Interviewer: The target is listed as angiotensin-converting enzyme 2 from commelinids, possibly one domain of it: MGESSSASYIRMVQHLIEQCLLFHMSKDECIEALSKHANIKPVITSTVWKELEKENKEFFRAYMKDQEEKALEMEAMERIQKMLAEYAAKDPDNED

The starting antibody Fv, numbered sequentially along each chain (H: heavy, L: light, target residues unprefixed), is: VH: QVHLVQSGAEVKEPGSSVTVSCKASGGEQDDYPMSWVRQAPGQGLEWMGGILRILGRATSAQRFQGRVTFTADESTTTVYMDLSSLRSDDTAVYYCARLALEQDETFIRKFFPVLESWGQGTLVTVSS VL: EIVMTQSPATLSLSSGERATLSCRASRSVFGSVAWYQQKPGQAPRLLIYDGKKLATGFSARFAGSGSGTEFTLTISSLQSEDSAIYYCQQDRPGRNITFGQGTKVEIK

Co-folded model of the target and the binder:
Amino acid sequence: MGESSSASYIRMVQHLIEQCLLFHMSKDECIEALSKHANIKPVITSTVWKELEKENKEFFRAYMKDQEEKALEMEAMERIQKMLAEYAAKDPDNED
Amino acid sequence: QVHLVQSGAEVKEPGSSVTVSCKASGGEQDDYPMSWVRQAPGQGLEWMGGILRILGRATSAQRFQGRVTFTADESTTTVYMDLSSLRSDDTAVYYCARLALEQDETFIRKFFPVLESWGQGTLVTVSS
Amino acid sequence: EIVMTQSPATLSLSSGERATLSCRASRSVFGSVAWYQQKPGQAPRLLIYDGKKLATGFSARFAGSGSGTEFTLTISSLQSEDSAIYYCQQDRPGRNITFGQGTKVEIK
């Protein structure tokens, strides 16, 4: 017969996680996006993500390494932005 | 099964902007991301970025950041690529392509982003 | 960013010969690469995915192989309809899509 509504729901969550992976989203970004745009509870997304990790260790190891490199690049850009903001703040006479 | 139909060729002046549309029709409606690839005359393929329609997320290759925007129409299956500050080296054929996962029985072992269905291409010529 | 380097730039062979196209990645990729065929005036077509699986509509004369950083597309008996430009595409998760610069295959 048909599958249960719970199994269908889990497949949908899995499919959405797959699309997030295509767009190089972190686990936290994926949890937030699915909550905001698909009304999926974070615990559900996290649980399905963990199950995918267990079945796909090599893929996720590589994926997480690339995520770490991306995070380091963003941290460097944030440092530059903070320097620019601090420079602008040291000239309070400007009303822009 | 899915057919991607793009808007027609355009001739643009340097410094202007262009919008290329891409409409999916036929087959099953799905929410797979749409990717954009361009090809200058006699040159290879260059990935520009794409949009994940269901989550409202877009990404672009570094060299196009600040000049390219990807959007989607909420009421149809149409996506758009807007490229601004055009210059002569932006002359190219612009393709949309459906970014799909190659899946079999196992989810991630077959997780391989491929450009499965391609639009017919849109020639954008930036005159000198 | 992963750079995909293809060789040779042009491969001119007689009908029936074996063509060997190479693709090198600047970093190790997960699994393998995808291959695309593009004929003049046409959009690219997906040819090989998951490193070795043929897309619909292509002959078993096409075979993909390789792993890590070295990948090969082989055409076992070159036919006139195989004259095209072939591109490889990397599949490393978490990275932007990149293509090799292409290998043009010509029939003498």

Designer: All structures and outcomes here are computed predictions, unchecked by experiment.

Interviewer: L:R27 in CDR-L1 only grazes D66 and E69. Any binding penalty from L:R27→K?

Designer: None is predicted, and no bonus either. Lysine makes no lasting contact, suggesting a peripheral position. The starting design stays.

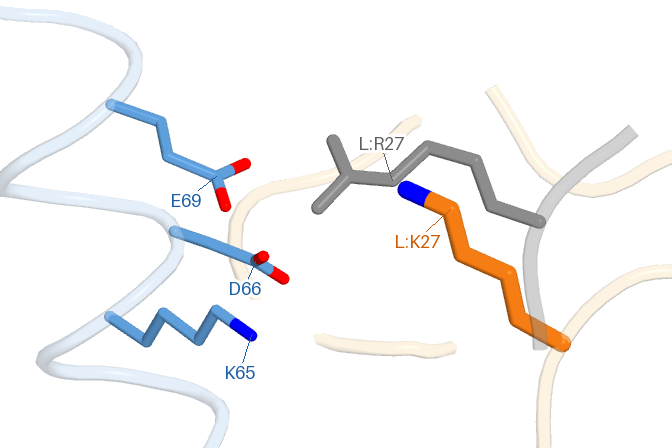
L:R27→K near K65, D66 and E69, with the old side chain gray, the new one orange and target residues blue. These views use one predicted model apiece and draw its polar contacts as dashes; the text counts only contacts that most of the models share.

Interviewer: L:P93 in CDR-L3 rests against F59 and Y63. How does L:P93→I rank against the best design so far?

Designer: The variant is predicted to bind more strongly and carries forward. Isoleucine keeps both contacts, adds A62 and forms a backbone hydrogen bond to H24. Replacing proline frees the backbone while keeping a hydrophobic side chain, which probably suits this patch.

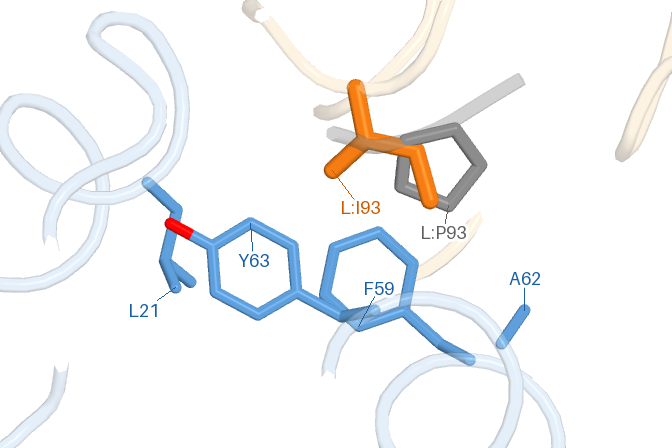
L:P93→I with target residues L21, F59, A62 and Y63.

Interviewer: H:Q103 in CDR-H3 currently has no stable contact. Does H:Q103→R weaken or strengthen the association?

Designer: Neither, as modelled. Arginine finds no steady partner either, so its charge seems to add nothing. Glutamine stays.

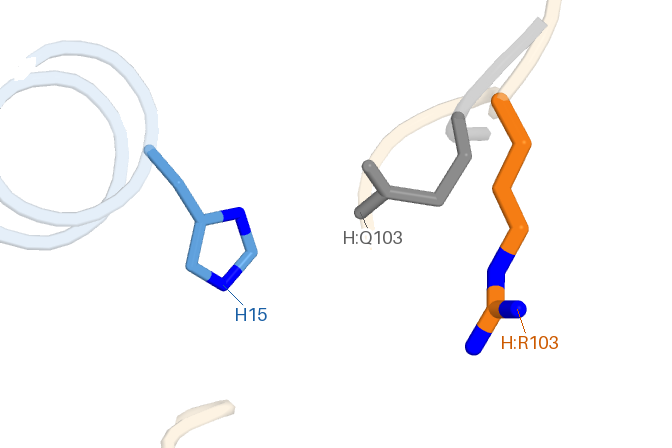
H:Q103→R with target residue H15.

Interviewer: H:F107 in the same loop touches E18, L21, L52, N56, F59 and F60. Does H:F107→Y weaken or strengthen binding?

Designer: Predicted binding holds steady, and phenylalanine remains. Tyrosine keeps none of those contacts, so they may matter less than they appear to.

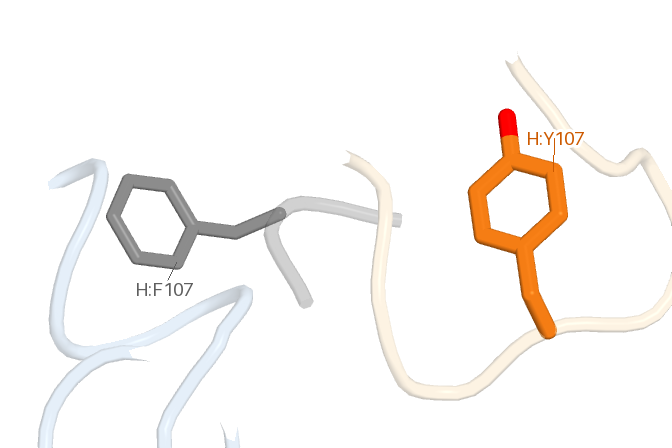
H:F107→Y, with the old binder laid onto the new pose and no target residue close enough to draw.

Interviewer: H:G50 in CDR-H2 just brushes F23. Would dropping H:G50→L from the panel mean missing a better binder?

Designer: No, drop it; predicted binding declines. The variant has no reliable pose to interpret. My guess is that leucine crowds the space around F23.

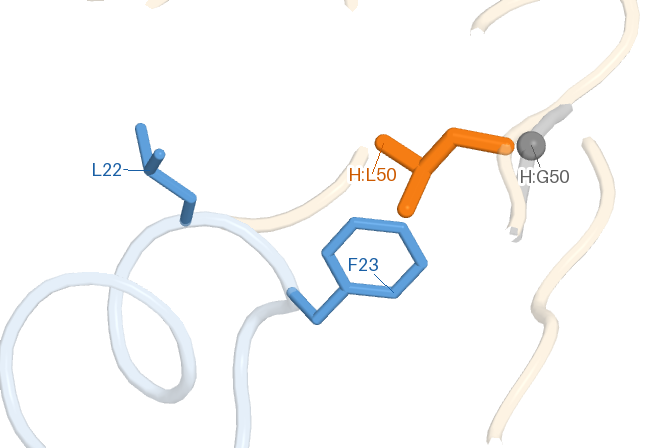
H:G50→L laid onto the earlier design's pose, with target residues L22 and F23.

Interviewer: L:R95 in CDR-L3 touches H24 and K70 and forms salt bridges with D66 and E73. Any penalty from L:R95→K?

Designer: Yes, a predicted penalty, so arginine stays. Of those partners, lysine keeps only D66. Charge alone seems insufficient, perhaps because arginine's broad guanidinium group can engage several neighbours at once.

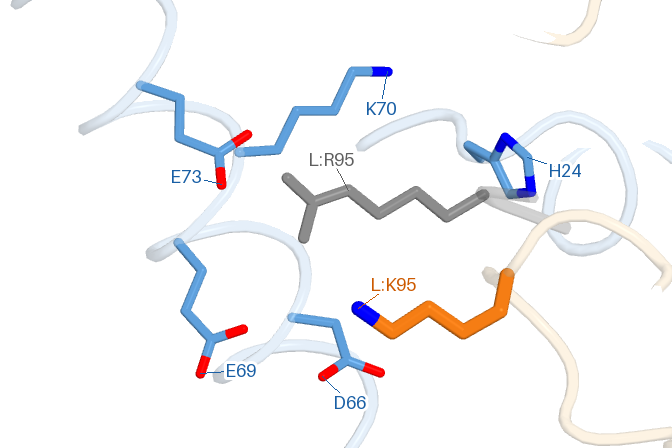
L:R95→K with target residues H24, D66, E69, K70 and E73.

Interviewer: H:D31 in CDR-H1 lightly touches Q19. Which binds more strongly, H:D31→T or the best design so far?

Designer: They look equivalent in the predictions, so aspartate remains. Threonine hydrogen-bonds to Q19, but H:L55 loses its backbone bond to H37, and the changes may cancel.

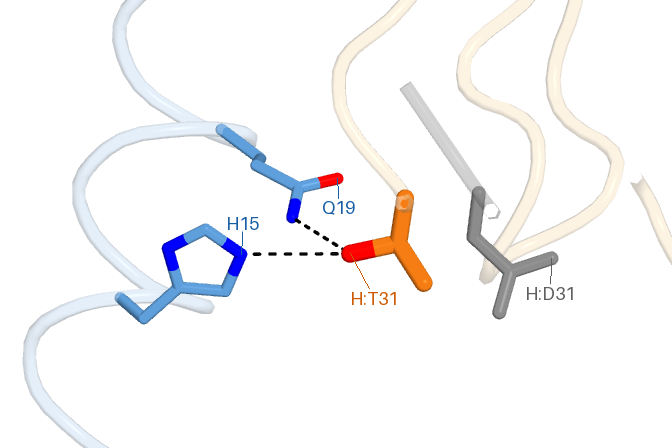
H:D31→T with target residues H15 and Q19.

Interviewer: Besides that backbone bond, H:L55 in CDR-H2 lies against A33 and L34. Does H:L55→Y weaken or strengthen the association?

Designer: It weakens the modelled association and is set aside. Tyrosine touches C20, A33, L34 and H37, but the backbone bond disappears. The larger ring may displace the loop, despite reaching more of the target.

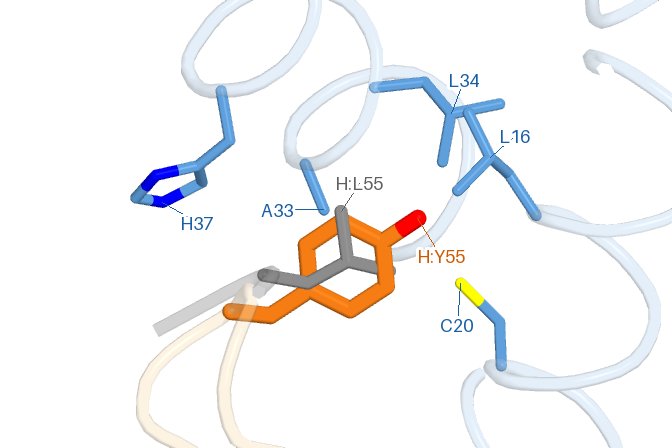
H:L55→Y with target residues L16, C20, A33, L34 and H37.

Interviewer: Next door, H:G56 scarcely reaches H37. Does H:G56→E weaken or strengthen binding?

Designer: It strengthens predicted binding and is kept. Glutamate settles against H37. No salt bridge appears, so the benefit may come from placing a side chain where glycine offers none.

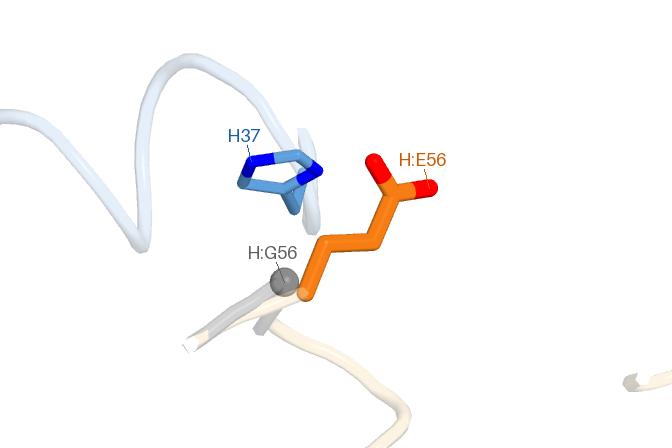
H:G56→E with target residue H37.

Interviewer: H:Y32 in CDR-H1 leans on H15. If I skip H:Y32→S, do I miss a better binder?

Designer: No, it is expected to bind about the same, and tyrosine stays. The small serine has no persistent contact, suggesting that a ring against H15 is dispensable.

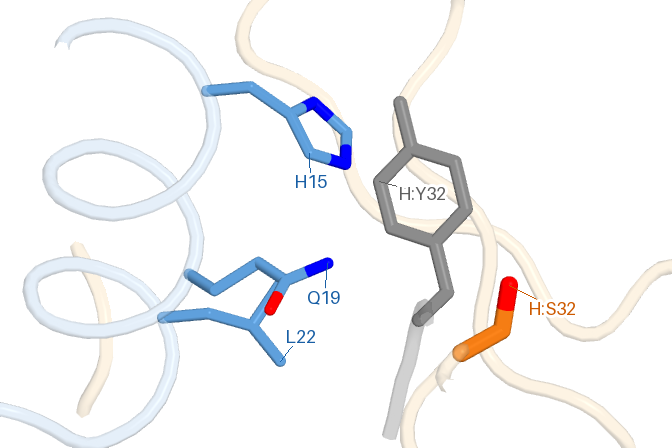
H:Y32→S with target residues H15, Q19 and L22.

Interviewer: Take H:Q103→L, H:T106→Q, L:F30→N and L:G94→P together. In CDR-H3, H:Q103 has no stable partner, while H:T106 makes a backbone hydrogen bond to Q14. L:F30 in CDR-L1 covers E58 and F59, and L:G94 in CDR-L3 skims L21 through H24. Any binding penalty?

Designer: Yes, a computed penalty, so none is kept. H:L103 only grazes H15 and E18, H:Q106 and L:N30 lack steady contacts, and L:P94 gains a backbone hydrogen bond to H24. Losing the aromatic contact with F59 could hurt, but this variant cannot separate the causes.

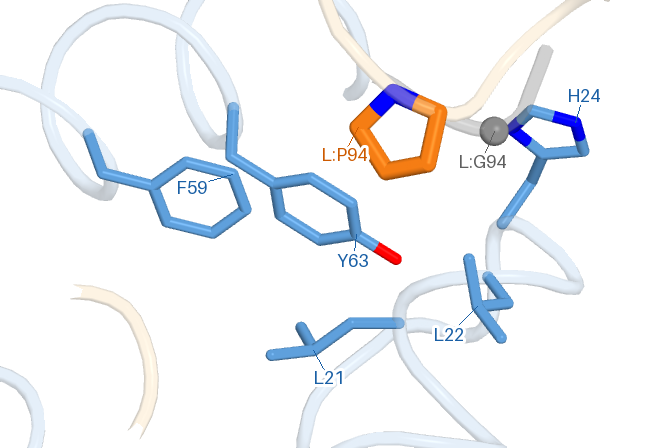
L:G94→P with target residues L21, L22, H24, F59 and Y63.

Interviewer: H:F111 in CDR-H3 sits against L21, L22 and F59. Rank H:F111→P against the best design so far.

Designer: The variant is predicted to be stronger and takes its place. Proline retains L21 and F59. Meanwhile H:L99 gains L22 and F23, and H:Q103 hydrogen-bonds to H15, although some contacts go, including L:I93 with F59. Proline may hold the loop in a shape that serves its neighbours.

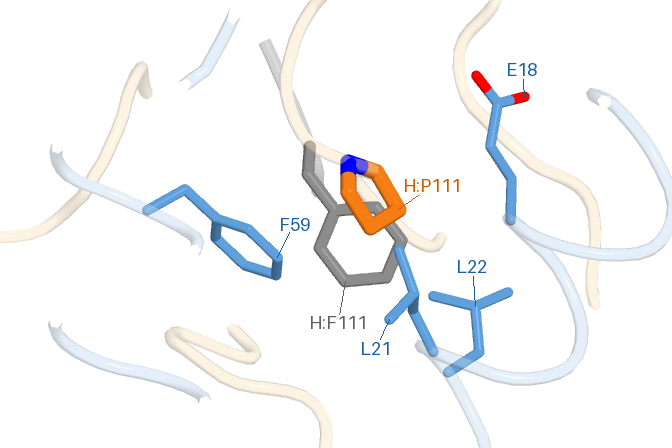
H:F111→P, with the old binder laid onto the new pose, beside E18, L21, L22 and F59.

Interviewer: L:F30 now contacts E58, F59 and A62. Does L:F30→V weaken or strengthen the association?

Designer: It weakens it in the prediction, so phenylalanine stays. Valine reaches only A62 and is probably too short to span this helical surface. That also fits the decline of the variant containing L:F30→N.

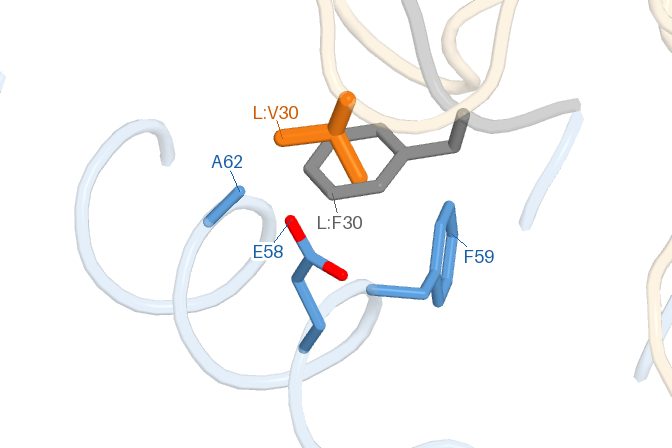
L:F30→V with target residues E58, F59 and A62.

Interviewer: Now combine H:Y32→D with H:A100→T, H:L101→T and H:T106→E in CDR-H3. At this point H:Y32 only brushes H15 and Q19, H:L101 rests on E18 and L22, and the other two lack stable contacts. Does binding weaken or strengthen?

Designer: It strengthens, as computed, and all four carry forward. H:T101 keeps L22 and hydrogen-bonds to E18. H:D32 remains marginal, while H:T100 and H:E106 have no steady partners. Threonine's hydroxyl and methyl groups plausibly suit an acid beside a leucine, but no single substitution can take the credit.

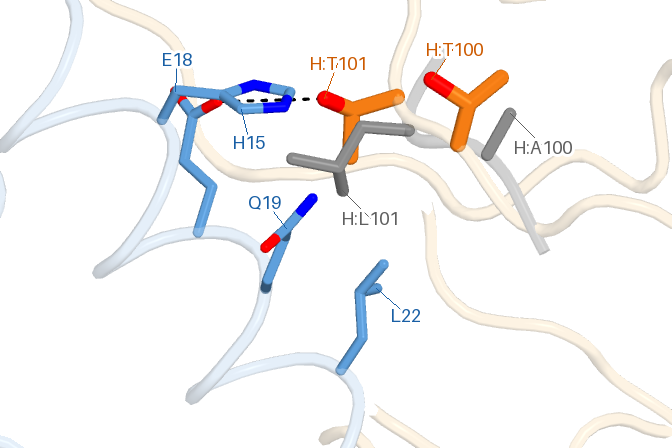
H:L101→T and H:A100→T with target residues H15, E18, Q19 and L22.

Interviewer: Consider H:L55→I and H:R57→N in CDR-H2 with H:R109→L and H:P111→I in CDR-H3. H:L55 touches A33 and L34, while H:R57 lies on M25 and forms a salt bridge with E29. H:R109 skims Q14, E18, L52 and N56, and H:P111 meets E18 and L21. Would dropping this variant mean missing a better binder?

Designer: No, drop it; predicted binding falls sharply. H:I55 contacts M25, A33 and H37. H:L109 spreads over E18, L21, L52, N56, F59 and F60, and H:I111 adds L22 and F59. However, H:N57 loses the salt bridge, H:L99 leaves L22 and F23, and H:T101 loses its bond to E18. Those losses may outweigh the new hydrophobic packing, though the individual effects are unresolved.

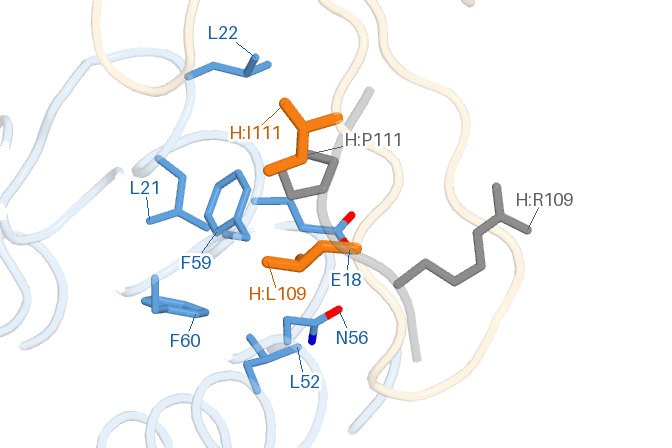
H:R109→L and H:P111→I with target residues E18, L21, L22, L52, N56, F59 and F60.

Interviewer: Which design is best overall?

Designer: The one carrying L:P93→I, H:G56→E, H:F111→P, H:Y32→D, H:A100→T, H:L101→T and H:T106→E. It is predicted to bind far better than the start, with moderate confidence in its interface: VH: QVHLVQSGAEVKEPGSSVTVSCKASGGEQDDDPMSWVRQAPGQGLEWMGGILRILERATSAQRFQGRVTFTADESTTTVYMDLSSLRSDDTAVYYCARLTTEQDEEFIRKPFPVLESWGQGTLVTVSS VL: EIVMTQSPATLSLSSGERATLSCRASRSVFGSVAWYQQKPGQAPRLLIYDGKKLATGFSARFAGSGSGTEFTLTISSLQSEDSAIYYCQQDRIGRNITFGQGTKVEIK

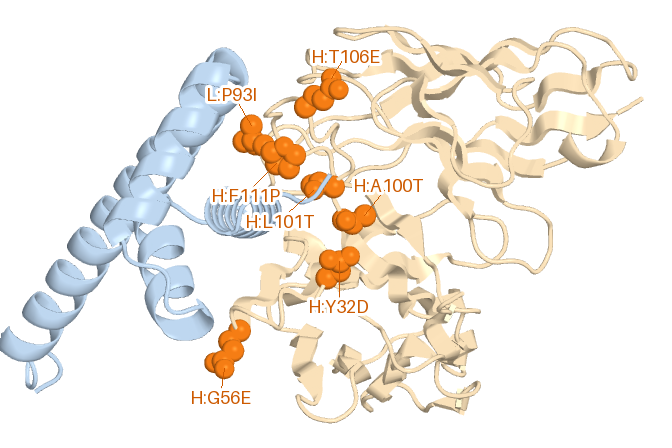
The final complex, with the target pale blue, the binder pale orange and side chains that differ from the start as orange spheres.

Interviewer: What does this target want from a binder?

Designer: The predictions favor hydrophobic coverage of its helices, flanked by polar contacts. On the light chain, that means an aromatic ring at L:30 over E58, F59 and A62, isoleucine at L:93 against A62 and Y63 with a backbone bond to H24, and arginine at L:95 paired with D66.

On the heavy chain, H:P33, H:L52, H:L99 and H:P113 cover L22 and F23 in the model, though none is varied here. Single substitutions support glycine at H:50, leucine at H:55, glutamate at H:56 against H37, and proline at H:111 beside L21. Threonine at H:101 bonding to E18 and arginine at H:57 pairing with E29 also look useful, but that evidence comes only from combined changes.

The predictions argue against extra bulk at H:50 or H:55, a smaller side chain at L:30, and lysine at L:95. More tentatively, they discourage trading established polar bonds for broader hydrophobic contact.